# Editing a nanobody against a DUF721 protein

The target was a DUF721 domain-containing protein from Candidatus Cloacimonadota, possibly just one domain of it. Its binding site was a mostly helical surface where hydrophobic side chains lay among charged ones.

Target sequence: MSLKPIDNNLKELISRIGGERYHRFINVFMAWKSVVGELMAERSYPIRLDKNTLFVGVQNSAWMQELMLLKPDIIQKYKEKHNEELSDIVFLITSTRKRR

Starting nanobody: QVQLQESGGGLVQAGGSLRLSCAASGNTFRRNVYGWYRQAPGKERELVASILLSGLPLYADSVKGRFTISRDNAKNTVYLQMNSLKPEDTAVYYCAASNGLTGYYSLGDPSAYDYWGQGTQVTVSS

The two are predicted to dock like this:
């Protein structure tokens, strides 16, 4: 959650460099914690956005099962609160260490 | 609306066991996160255990290994099995529920839960 104080500055920098596709992913990435809450945000993170499919890395299969039950709610909240229309979320188990 | 009714509290000797039950009414039992909170005199209400949508349990460090939370979707009931009870476990125990994503935002924060029972007293004598 160390990214909060620089969210606007990072967004400005990316918009100067990249296109709408890259900017859109940054918006989705920055919103993840507000969409899923602290518990799930500590155990998962967006990896990439491919068209309208969001790929999310998850710490293990137990948390993946939890996020799969929440998937419709996550998609709805992105649409309603962040004006981002996702058609699907694909969860992947990642062996990488999570950062707090 | 969800109504929650706790039962199973009482007086027990240190080292003993109790099983608390929380009967939930309403149509949304399976879509709720449930938690057990406790409040000792003069202290703030604290999370004891939560059970998530998948049935995955979470525990406060102070009760890990001694308490087990579970849910029975057929009976719309949440349980807290409390073993190896200590005098410091003495408190009023509350069942709480939250629907959907809201229950994941701050599990340790009582404001994350929309529905509460009236509480059941647990007293552990030394």
């Amino acid at each position: 959650m160390s990214l909060k104080p620089i969210d606007n500055n990072l967004k400005e920098l990316i918009s100067r460099i990249g296109g709408e596709r890259y900017h859109r992913f940054i918006n989705v990435f920055m919103a993840w914690k507000s969409v899923v809450g602290e518990l799930m945000a500590e155990r998962s993170y967006p990896i990439r956005l491919d068209k309208n499919t969001l790929f999310v890395g998850v710490q293990n299969s137990a948390w993946m099962q939890e996020l799969m039950l929440l998937k419709p709610d996550i998609i709805q909240k992105y649409k309603e609160k962040h004006n981002e229309e996702l058609s699907d979320i694909v969860f992947l188990i990642t062996s990488t260490r999570k950062r707090r | 609306q969800v109504q929650l009714q706790e039962s199973g509290g009482g007086l027990v000797q240190a080292g003993g066991s109790l099983r608390l039950s929380c009967a939930a009414s309403g149509n949304t039992f399976r879509r709720n996160v449930y938690g057990w909170y406790r409040q000792a005199p003069g202290k703030e209400r604290e999370l004891v255990a939560s059970i998530l949508l998948s049935g995955l349990p979470l525990y406060a460090d102070s009760v890990k290994g001694r308490f087990t939370i579970s849910r029975d979707n057929a009976k719309n009931t949440v349980y807290l099995q409390m073993n190896s009870l200590k005098p410091e476990d003495t408190a009023v125990y509350y069942c709480a529920a939250s629907n959907g994503l809201t229950g994941y935002y701050s599990l340790g924060d009582p404001s994350a839960y929309d529905y509460w029972g009236q509480g059941t007293q647990v007293t552990v004598s030394s």

Structures and binding changes were all computed, with nothing measured at the bench. Numbering is sequential along each chain and follows no antibody scheme.

Initially, the nanobody's CDR2 lay against target Trp63, Glu66, Leu69 and Leu70, while CDR3 covered the stretch from target Val36 to Met40 and reached across to Ile74 and Lys77. In CDR1, Arg31 formed a salt bridge with target Asp73. Each round edited the working design, the best nanobody up to that point, and was compared with it.

## Round 1: p.Leu56Met and p.Gly100Arg

This pair was computed to be about neutral and was not kept. In CDR2, Met56 retained leucine's contact with target Trp63 and added Ala62. In CDR3, Arg100 replaced a glycine that had only grazed the target, hydrogen bonding to the Leu69 backbone and pairing with Asp73. However, binder Arg31 lost its own bridge to Asp73, so one arginine may simply have substituted for the other.

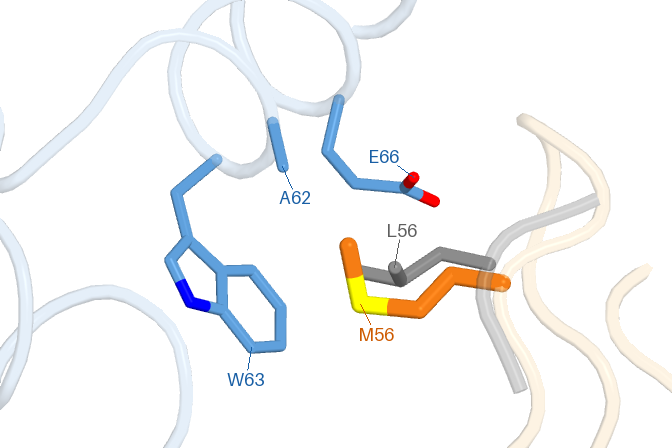
The p.Leu56Met edit near target Ala62, Trp63 and Glu66, with the old side chain gray, the new one orange and target residues blue. Throughout, dashed lines are the polar contacts of just the one model drawn; a bond that most other predictions lack is treated as absent in the text.

## Round 2: p.Arg31Glu and p.Tyr105Phe

These edits were computed to be unfavorable. Glu31 gave up the salt bridge, plausibly because it shared the negative charge of target Asp73. In CDR3, Phe105 lay against target Val35, Gly37 and Lys77 but lacked the hydroxyl for tyrosine's hydrogen bond to Lys77. Either loss could have mattered.

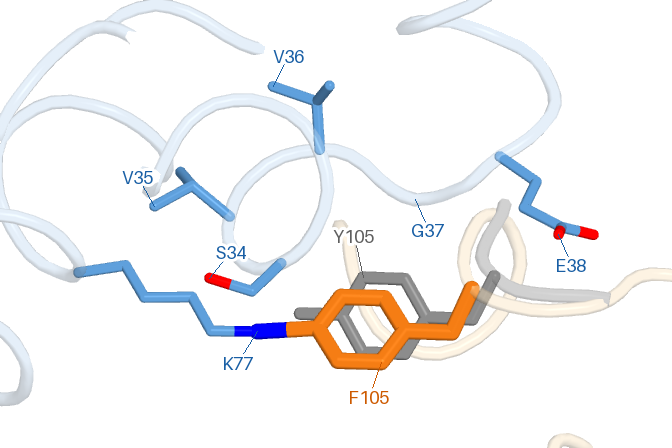
The p.Tyr105Phe edit beside target Val35, Gly37 and Lys77.

## Round 3: p.Leu53His, p.Ser54Trp and p.Tyr104Glu

The computed effect was strongly unfavorable, and no reliable binding arrangement emerged. All three original residues had hydrogen bonded to target Glu66, Leu53 through its backbone, and Leu53 and Tyr104 had also covered target Leu70. A bulky tryptophan and an added acid near Glu66 could both have disrupted this cluster.

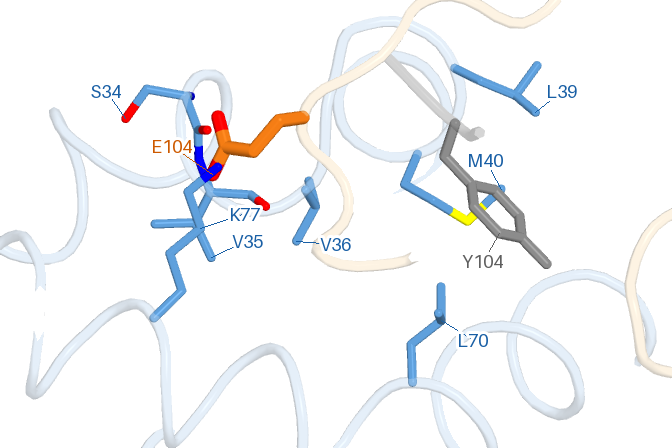
The p.Tyr104Glu edit, laid onto the earlier design's pose, with target Leu39, Met40 and Leu70.

## Round 4: p.Tyr34Phe and p.Tyr105Asp

Together these were computed to be favorable, and both entered the working design. Binder position 34, in CDR1, had no lasting target contact before or after. Asp105 gave up tyrosine's packing and hydrogen bond, only brushing target Gly37, Glu38 and Lys77. Attraction to the lysine may have helped, but the contacts did not clearly explain the gain.

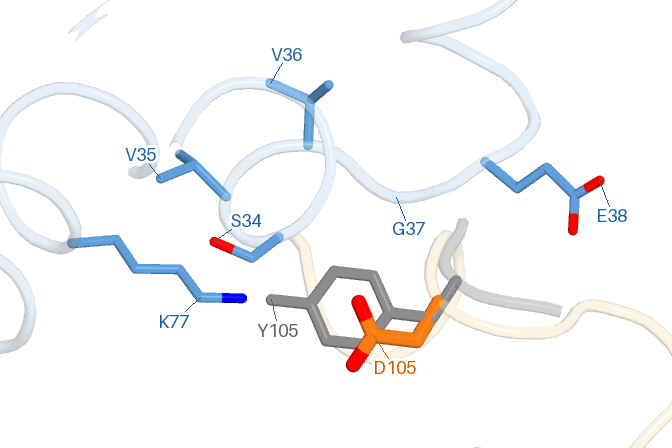
The p.Tyr105Asp edit near target Gly37, Glu38 and Lys77.

## Round 5: p.Leu101Tyr and p.Tyr104Trp

Enlarging both CDR3 residues was computed to be unfavorable. Leu101 had nestled among target Val35, Leu70, Asp73, Ile74 and Lys77. Tyr101 added hydrogen bonds to the backbones of Val35 and Val36 but left Leu70 and Ile74. Trp104 lost tyrosine's hold on target Met40, Glu66 and Leu70. The new bonds apparently could not make up for those losses.

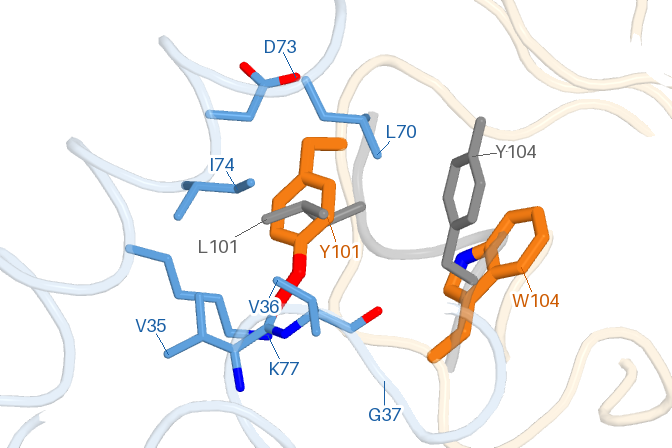
The p.Leu101Tyr and p.Tyr104Trp edits with target Val35, Val36, Leu70, Ile74 and Lys77.

## Round 6: p.Leu53Lys and p.Leu58Ile

The calculation came out unfavorable for this CDR2 pair, despite several added contacts. Lys53 kept the backbone hydrogen bond to target Glu66 and the contact with Leu70, and traded Leu69 for a salt bridge with Asp73. Ile58 sat closer against target Leu39 than leucine had. An exposed salt bridge may have been poor compensation for hydrophobic cover on Leu69.

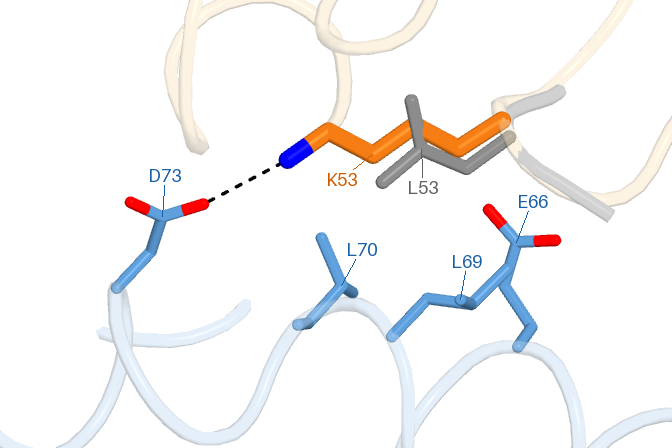
The p.Leu53Lys edit among target Glu66, Leu69, Leu70 and Asp73.

## Round 7: p.Leu53Gln, p.Tyr104Leu and p.Asp105Ser

This set was computed to be highly unfavorable, leaving the nanobody without a dependable placement. Glutamine put a polar group where leucine had met target Leu69 and Leu70, Leu104 could not reproduce tyrosine's hydrogen bond to Glu66, and Ser105 removed a charge near Lys77. Their contributions could not be separated.

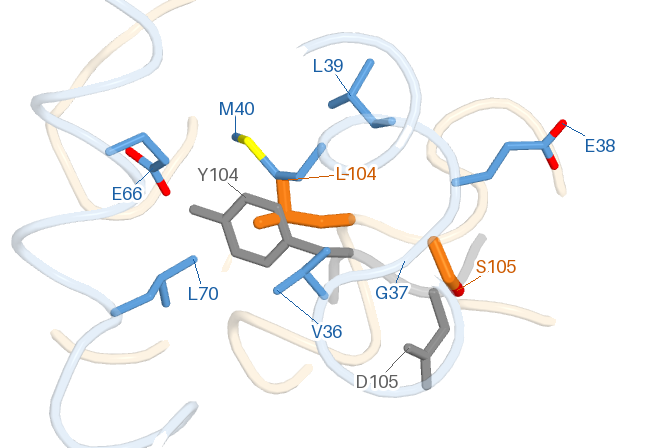
The p.Tyr104Leu and p.Asp105Ser edits near target Gly37, Glu38, Met40, Glu66 and Leu70.

## Round 8: p.Leu53Thr and p.Leu56Ile

A large unfavorable change was computed here, again with an uncertain binding position. Threonine was shorter and more polar than the leucine that had covered target Leu69 and Leu70. Isoleucine preserved the hydrophobic character facing target Ala62 and Trp63, making it chemically the milder edit.

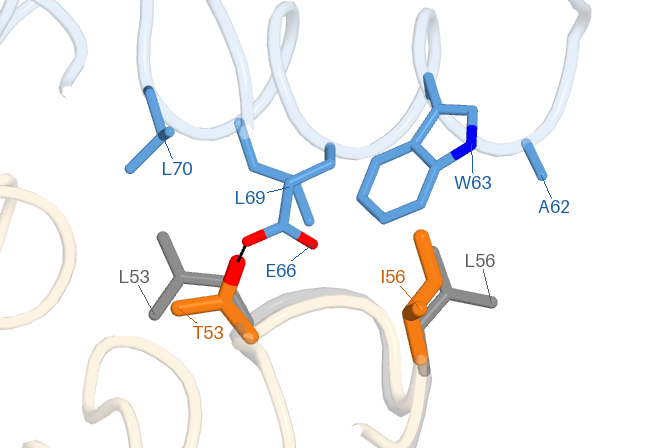
The p.Leu53Thr and p.Leu56Ile edits with target Ala62, Trp63, Leu69 and Leu70.

## Round 9: p.Leu56Ile and p.Leu107Ile

These two were computed to be favorable and were carried forward. Ile56 stayed against target Trp63 but left Ala62, and Ile107 in CDR3 loosened the contact with target Leu39. Meanwhile, binder Arg31 gained a hydrogen bond to the target's Leu69 backbone, so a subtle repositioning may have helped. Since Ile56 was tolerated here, Thr53 was the likelier problem in round 8.

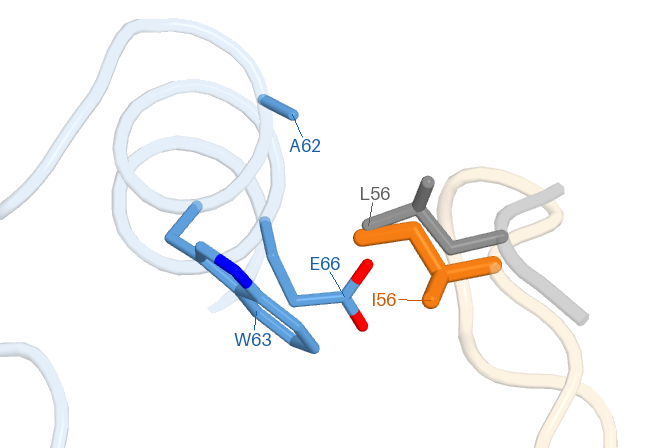
The p.Leu56Ile edit beside target Ala62, Trp63 and Glu66.

## Round 10: p.Leu58Asn and p.Asp105Ile

The pair was computed to be markedly unfavorable. Asn58 lost leucine's light touch on target Leu39. Asp105 had by then formed a salt bridge with target Lys77, whereas Ile105 only skimmed that lysine and the stretch around Gly37. Binder Ser54 also lost its packing against target Glu66, suggesting that the disturbance spread beyond the edited positions.

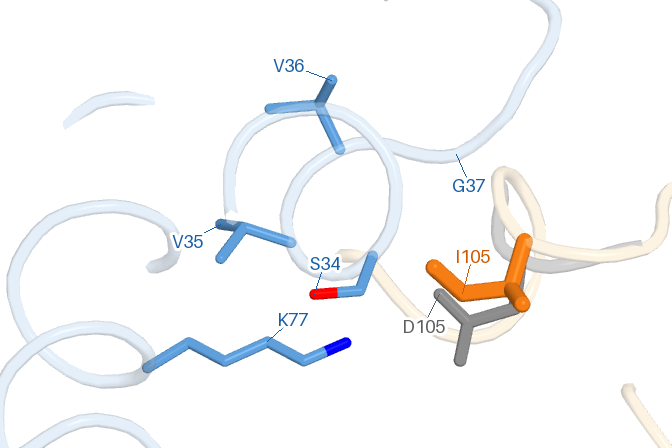
The p.Asp105Ile edit near target Val35, Val36, Gly37 and Lys77.

## Round 11: p.Arg31His and p.Tyr104Trp

The computed outcome was heavily unfavorable. His31 still hydrogen bonded to target Asp73, but arginine's salt bridge and its bond to the Leu69 backbone were gone. Trp104 rested against target Met40, Glu66 and Leu70 as tyrosine had, without the hydrogen bond to Glu66. Occupying the same surface was apparently not enough without those polar interactions.

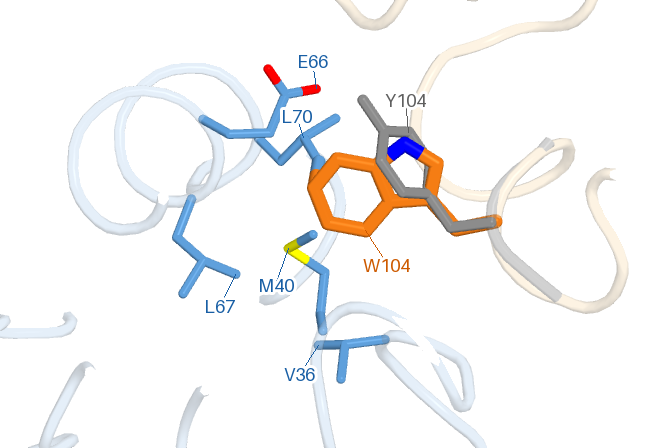
The p.Tyr104Trp edit against target Met40, Glu66 and Leu70.

## Round 12: p.Arg31Phe and p.Leu101Tyr

Adding these aromatics was computed to be very unfavorable. Phe31 made no persistent contact, although neighboring binder Arg30 took over the bonds to target Leu69 and Asp73. Tyr101 kept most of leucine's partners, exchanging target Lys77 for Val36. Binder Leu53 came off target Leu70 and binder Asp105 lost its bridge to Lys77, perhaps because the larger ring displaced its neighbors.

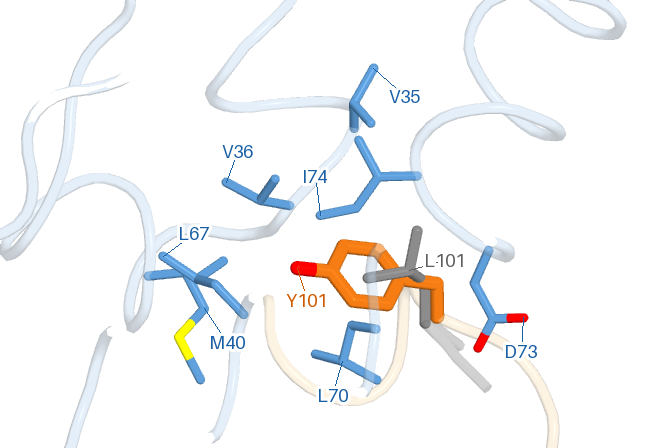
The p.Leu101Tyr edit among target Val35, Val36, Leu70, Asp73 and Ile74.

## Round 13: p.Asn99Glu, p.Gly103Val and p.Asp114Ala

This CDR3 trio was computed to be favorable and joined the working design. None of these positions held a stable target contact before or after. Elsewhere, binder Tyr104 gained a backbone-to-backbone hydrogen bond with target Leu39, while binder Leu53 and Ile56 settled against target Glu66 and Ala62, respectively. Asp105 lost its bridge to target Lys77. A change in loop shape was a plausible cause, though no single edit could be credited.

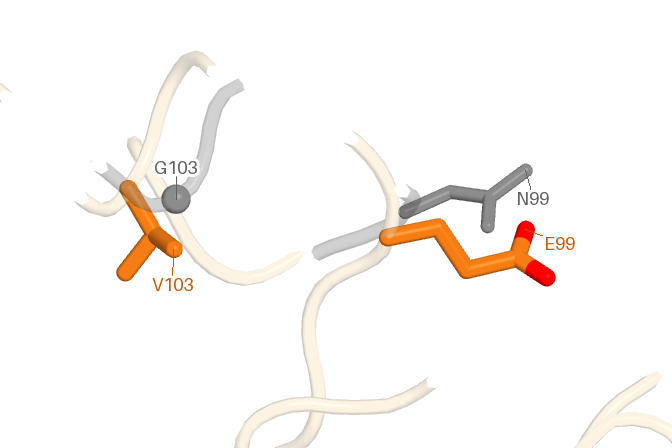
The p.Asn99Glu and p.Gly103Val edits, with no target residue near enough to be drawn.

## Round 14: p.Leu58Met and p.Leu101Asp

An unfavorable change was computed for these edits. Met58 made firmer contact with target Leu39. Asp101 formed a salt bridge with target Lys77 but abandoned leucine's packing against Val35, Leu70, Asp73 and Ile74, and binder Asp105 came away from target Gly37. A short acid was probably a poor match for this largely hydrophobic patch.

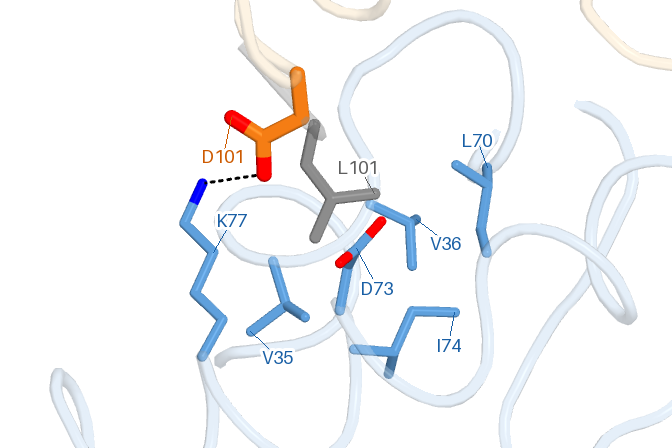
The p.Leu101Asp edit with target Val35, Leu70, Asp73, Ile74 and Lys77.

## Round 15: p.Leu101Met, p.Tyr104Arg and p.Asp105Tyr

The three were computed to be sharply unfavorable. Of leucine's target partners, Met101 retained only Leu70 and Asp73. Arg104 lost tyrosine's packing and its hydrogen bonds to target Leu39 and Glu66, while Tyr105 lost aspartate's bond to the target's Glu38 backbone. Both merely grazed Gly37 and Glu38, suggesting that much of CDR3 had come loose.

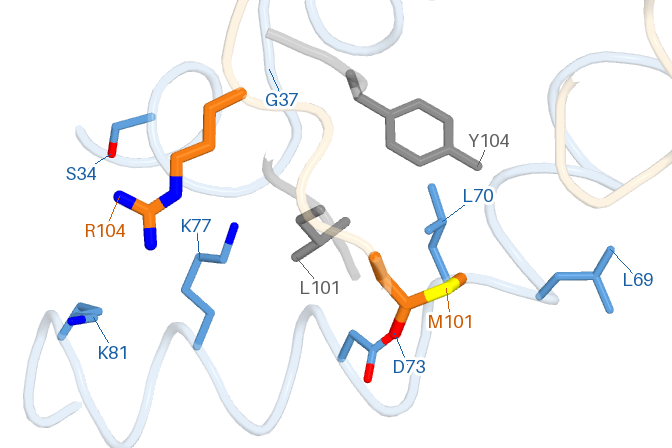
The p.Leu101Met and p.Tyr104Arg edits near target Gly37, Leu70, Asp73 and Lys77.

## Round 16: p.Leu52Ala and p.Leu53Val

Shortening these CDR2 leucines was computed to be strongly unfavorable, and the complex could not be modelled with confidence. Leu52 had lain against target Trp63 and Glu66, and Leu53 against Glu66, Leu69 and Leu70. Both replacements were nonpolar, so reach and shape probably mattered as well as hydrophobicity.

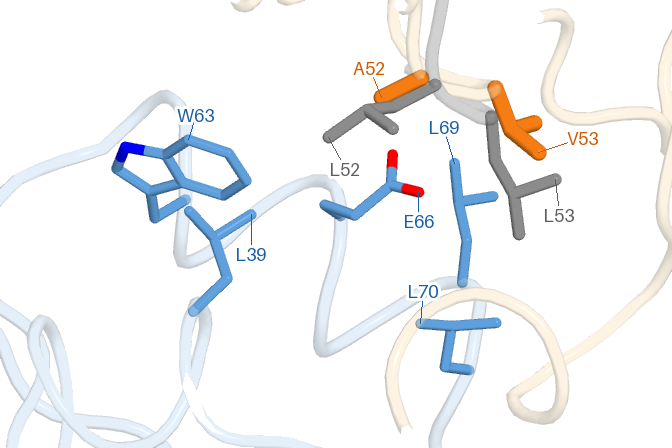
The p.Leu53Val and p.Leu52Ala edits with target Trp63, Glu66, Leu69 and Leu70.

## Round 17: p.Arg31Tyr and p.Tyr104Trp

This combination was computed to be unfavorable by a wide margin. Tyr31 lost arginine's bonds to target Leu69 and Asp73. Trp104 touched target Val36, Met40 and Leu70 but formed neither of tyrosine's hydrogen bonds, and binder Asp105 let go of the target's Glu38 backbone. Tryptophan had missed the bond to target Glu66 in every setting, which pointed to a role for the tyrosine hydroxyl.

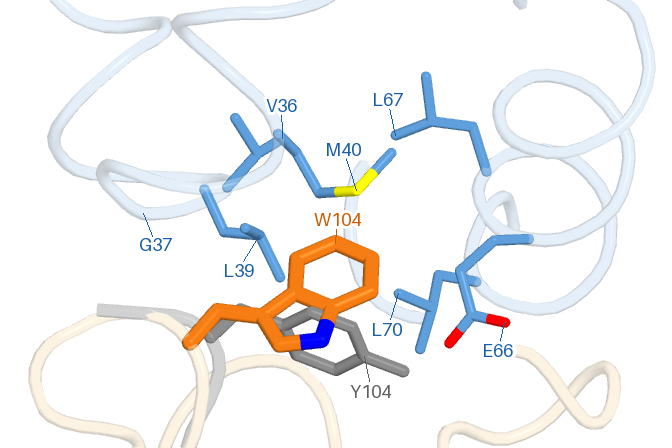
The p.Tyr104Trp edit near target Val36, Leu39, Met40, Glu66 and Leu70.

## Round 18: p.Leu53Glu, p.Ile56Val and p.Leu58Thr

The computed result was deeply unfavorable, with no trustworthy bound structure. Glu53 brought a negative charge to a position facing target Leu69, Leu70 and the acidic Glu66. Val56 and Thr58 offered less hydrophobic surface toward target Trp63 and Leu39. Repulsion and thinner packing could both have contributed.

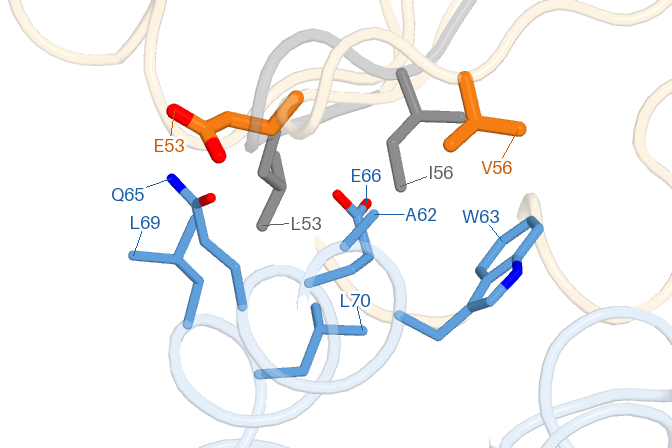
The p.Leu53Glu and p.Ile56Val edits with target Ala62, Trp63, Glu66, Leu69 and Leu70.

## The resulting design and the target's preferences

The best design was the one from round 13, carrying p.Tyr34Phe, p.Leu56Ile, p.Asn99Glu, p.Gly103Val, p.Tyr105Asp, p.Leu107Ile and p.Asp114Ala. Its predicted binding was far more favorable than that of the starting nanobody, and its interface was modelled with confidence.

Final sequence: QVQLQESGGGLVQAGGSLRLSCAASGNTFRRNVFGWYRQAPGKERELVASILLSGIPLYADSVKGRFTISRDNAKNTVYLQMNSLKPEDTAVYYCAASEGLTVYDSIGDPSAYAYWGQGTQVTVSS

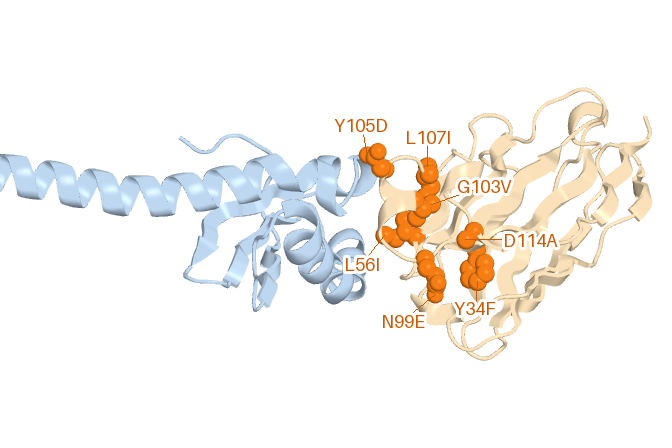
The whole final complex, with the target pale blue, the binder pale orange and side chains that differ from the start as orange spheres.

Because edits always came in groups, preferences at single positions remained inferences. The predictions favored leucine at binder position 53, covering target Leu69 and Leu70, and at 101, reaching Val35, Leu70 and Ile74. They also favored Tyr104, which combined packing against target Met40 and Leu70 with a hydrogen bond to Glu66. Binder Leu52 and the small, polar Ser54 completed the grip on Glu66, and a hydrophobic residue at 56 suited target Trp63.

Around that core, the predictions favored an arginine paired with target Asp73, supplied by binder position 31. Aspartate was the preferred residue at binder 105, although it ended up bonded to the target's Glu38 backbone, close to that residue's like charge, and its salt bridge with Lys77 proved dispensable.

The predictions argued against shortening the central leucines or making them polar, trading their packing for salt bridges, and placing larger aromatics at binder 101 or 104. The favorable rounds left that core in place and changed its edges or residues away from the target.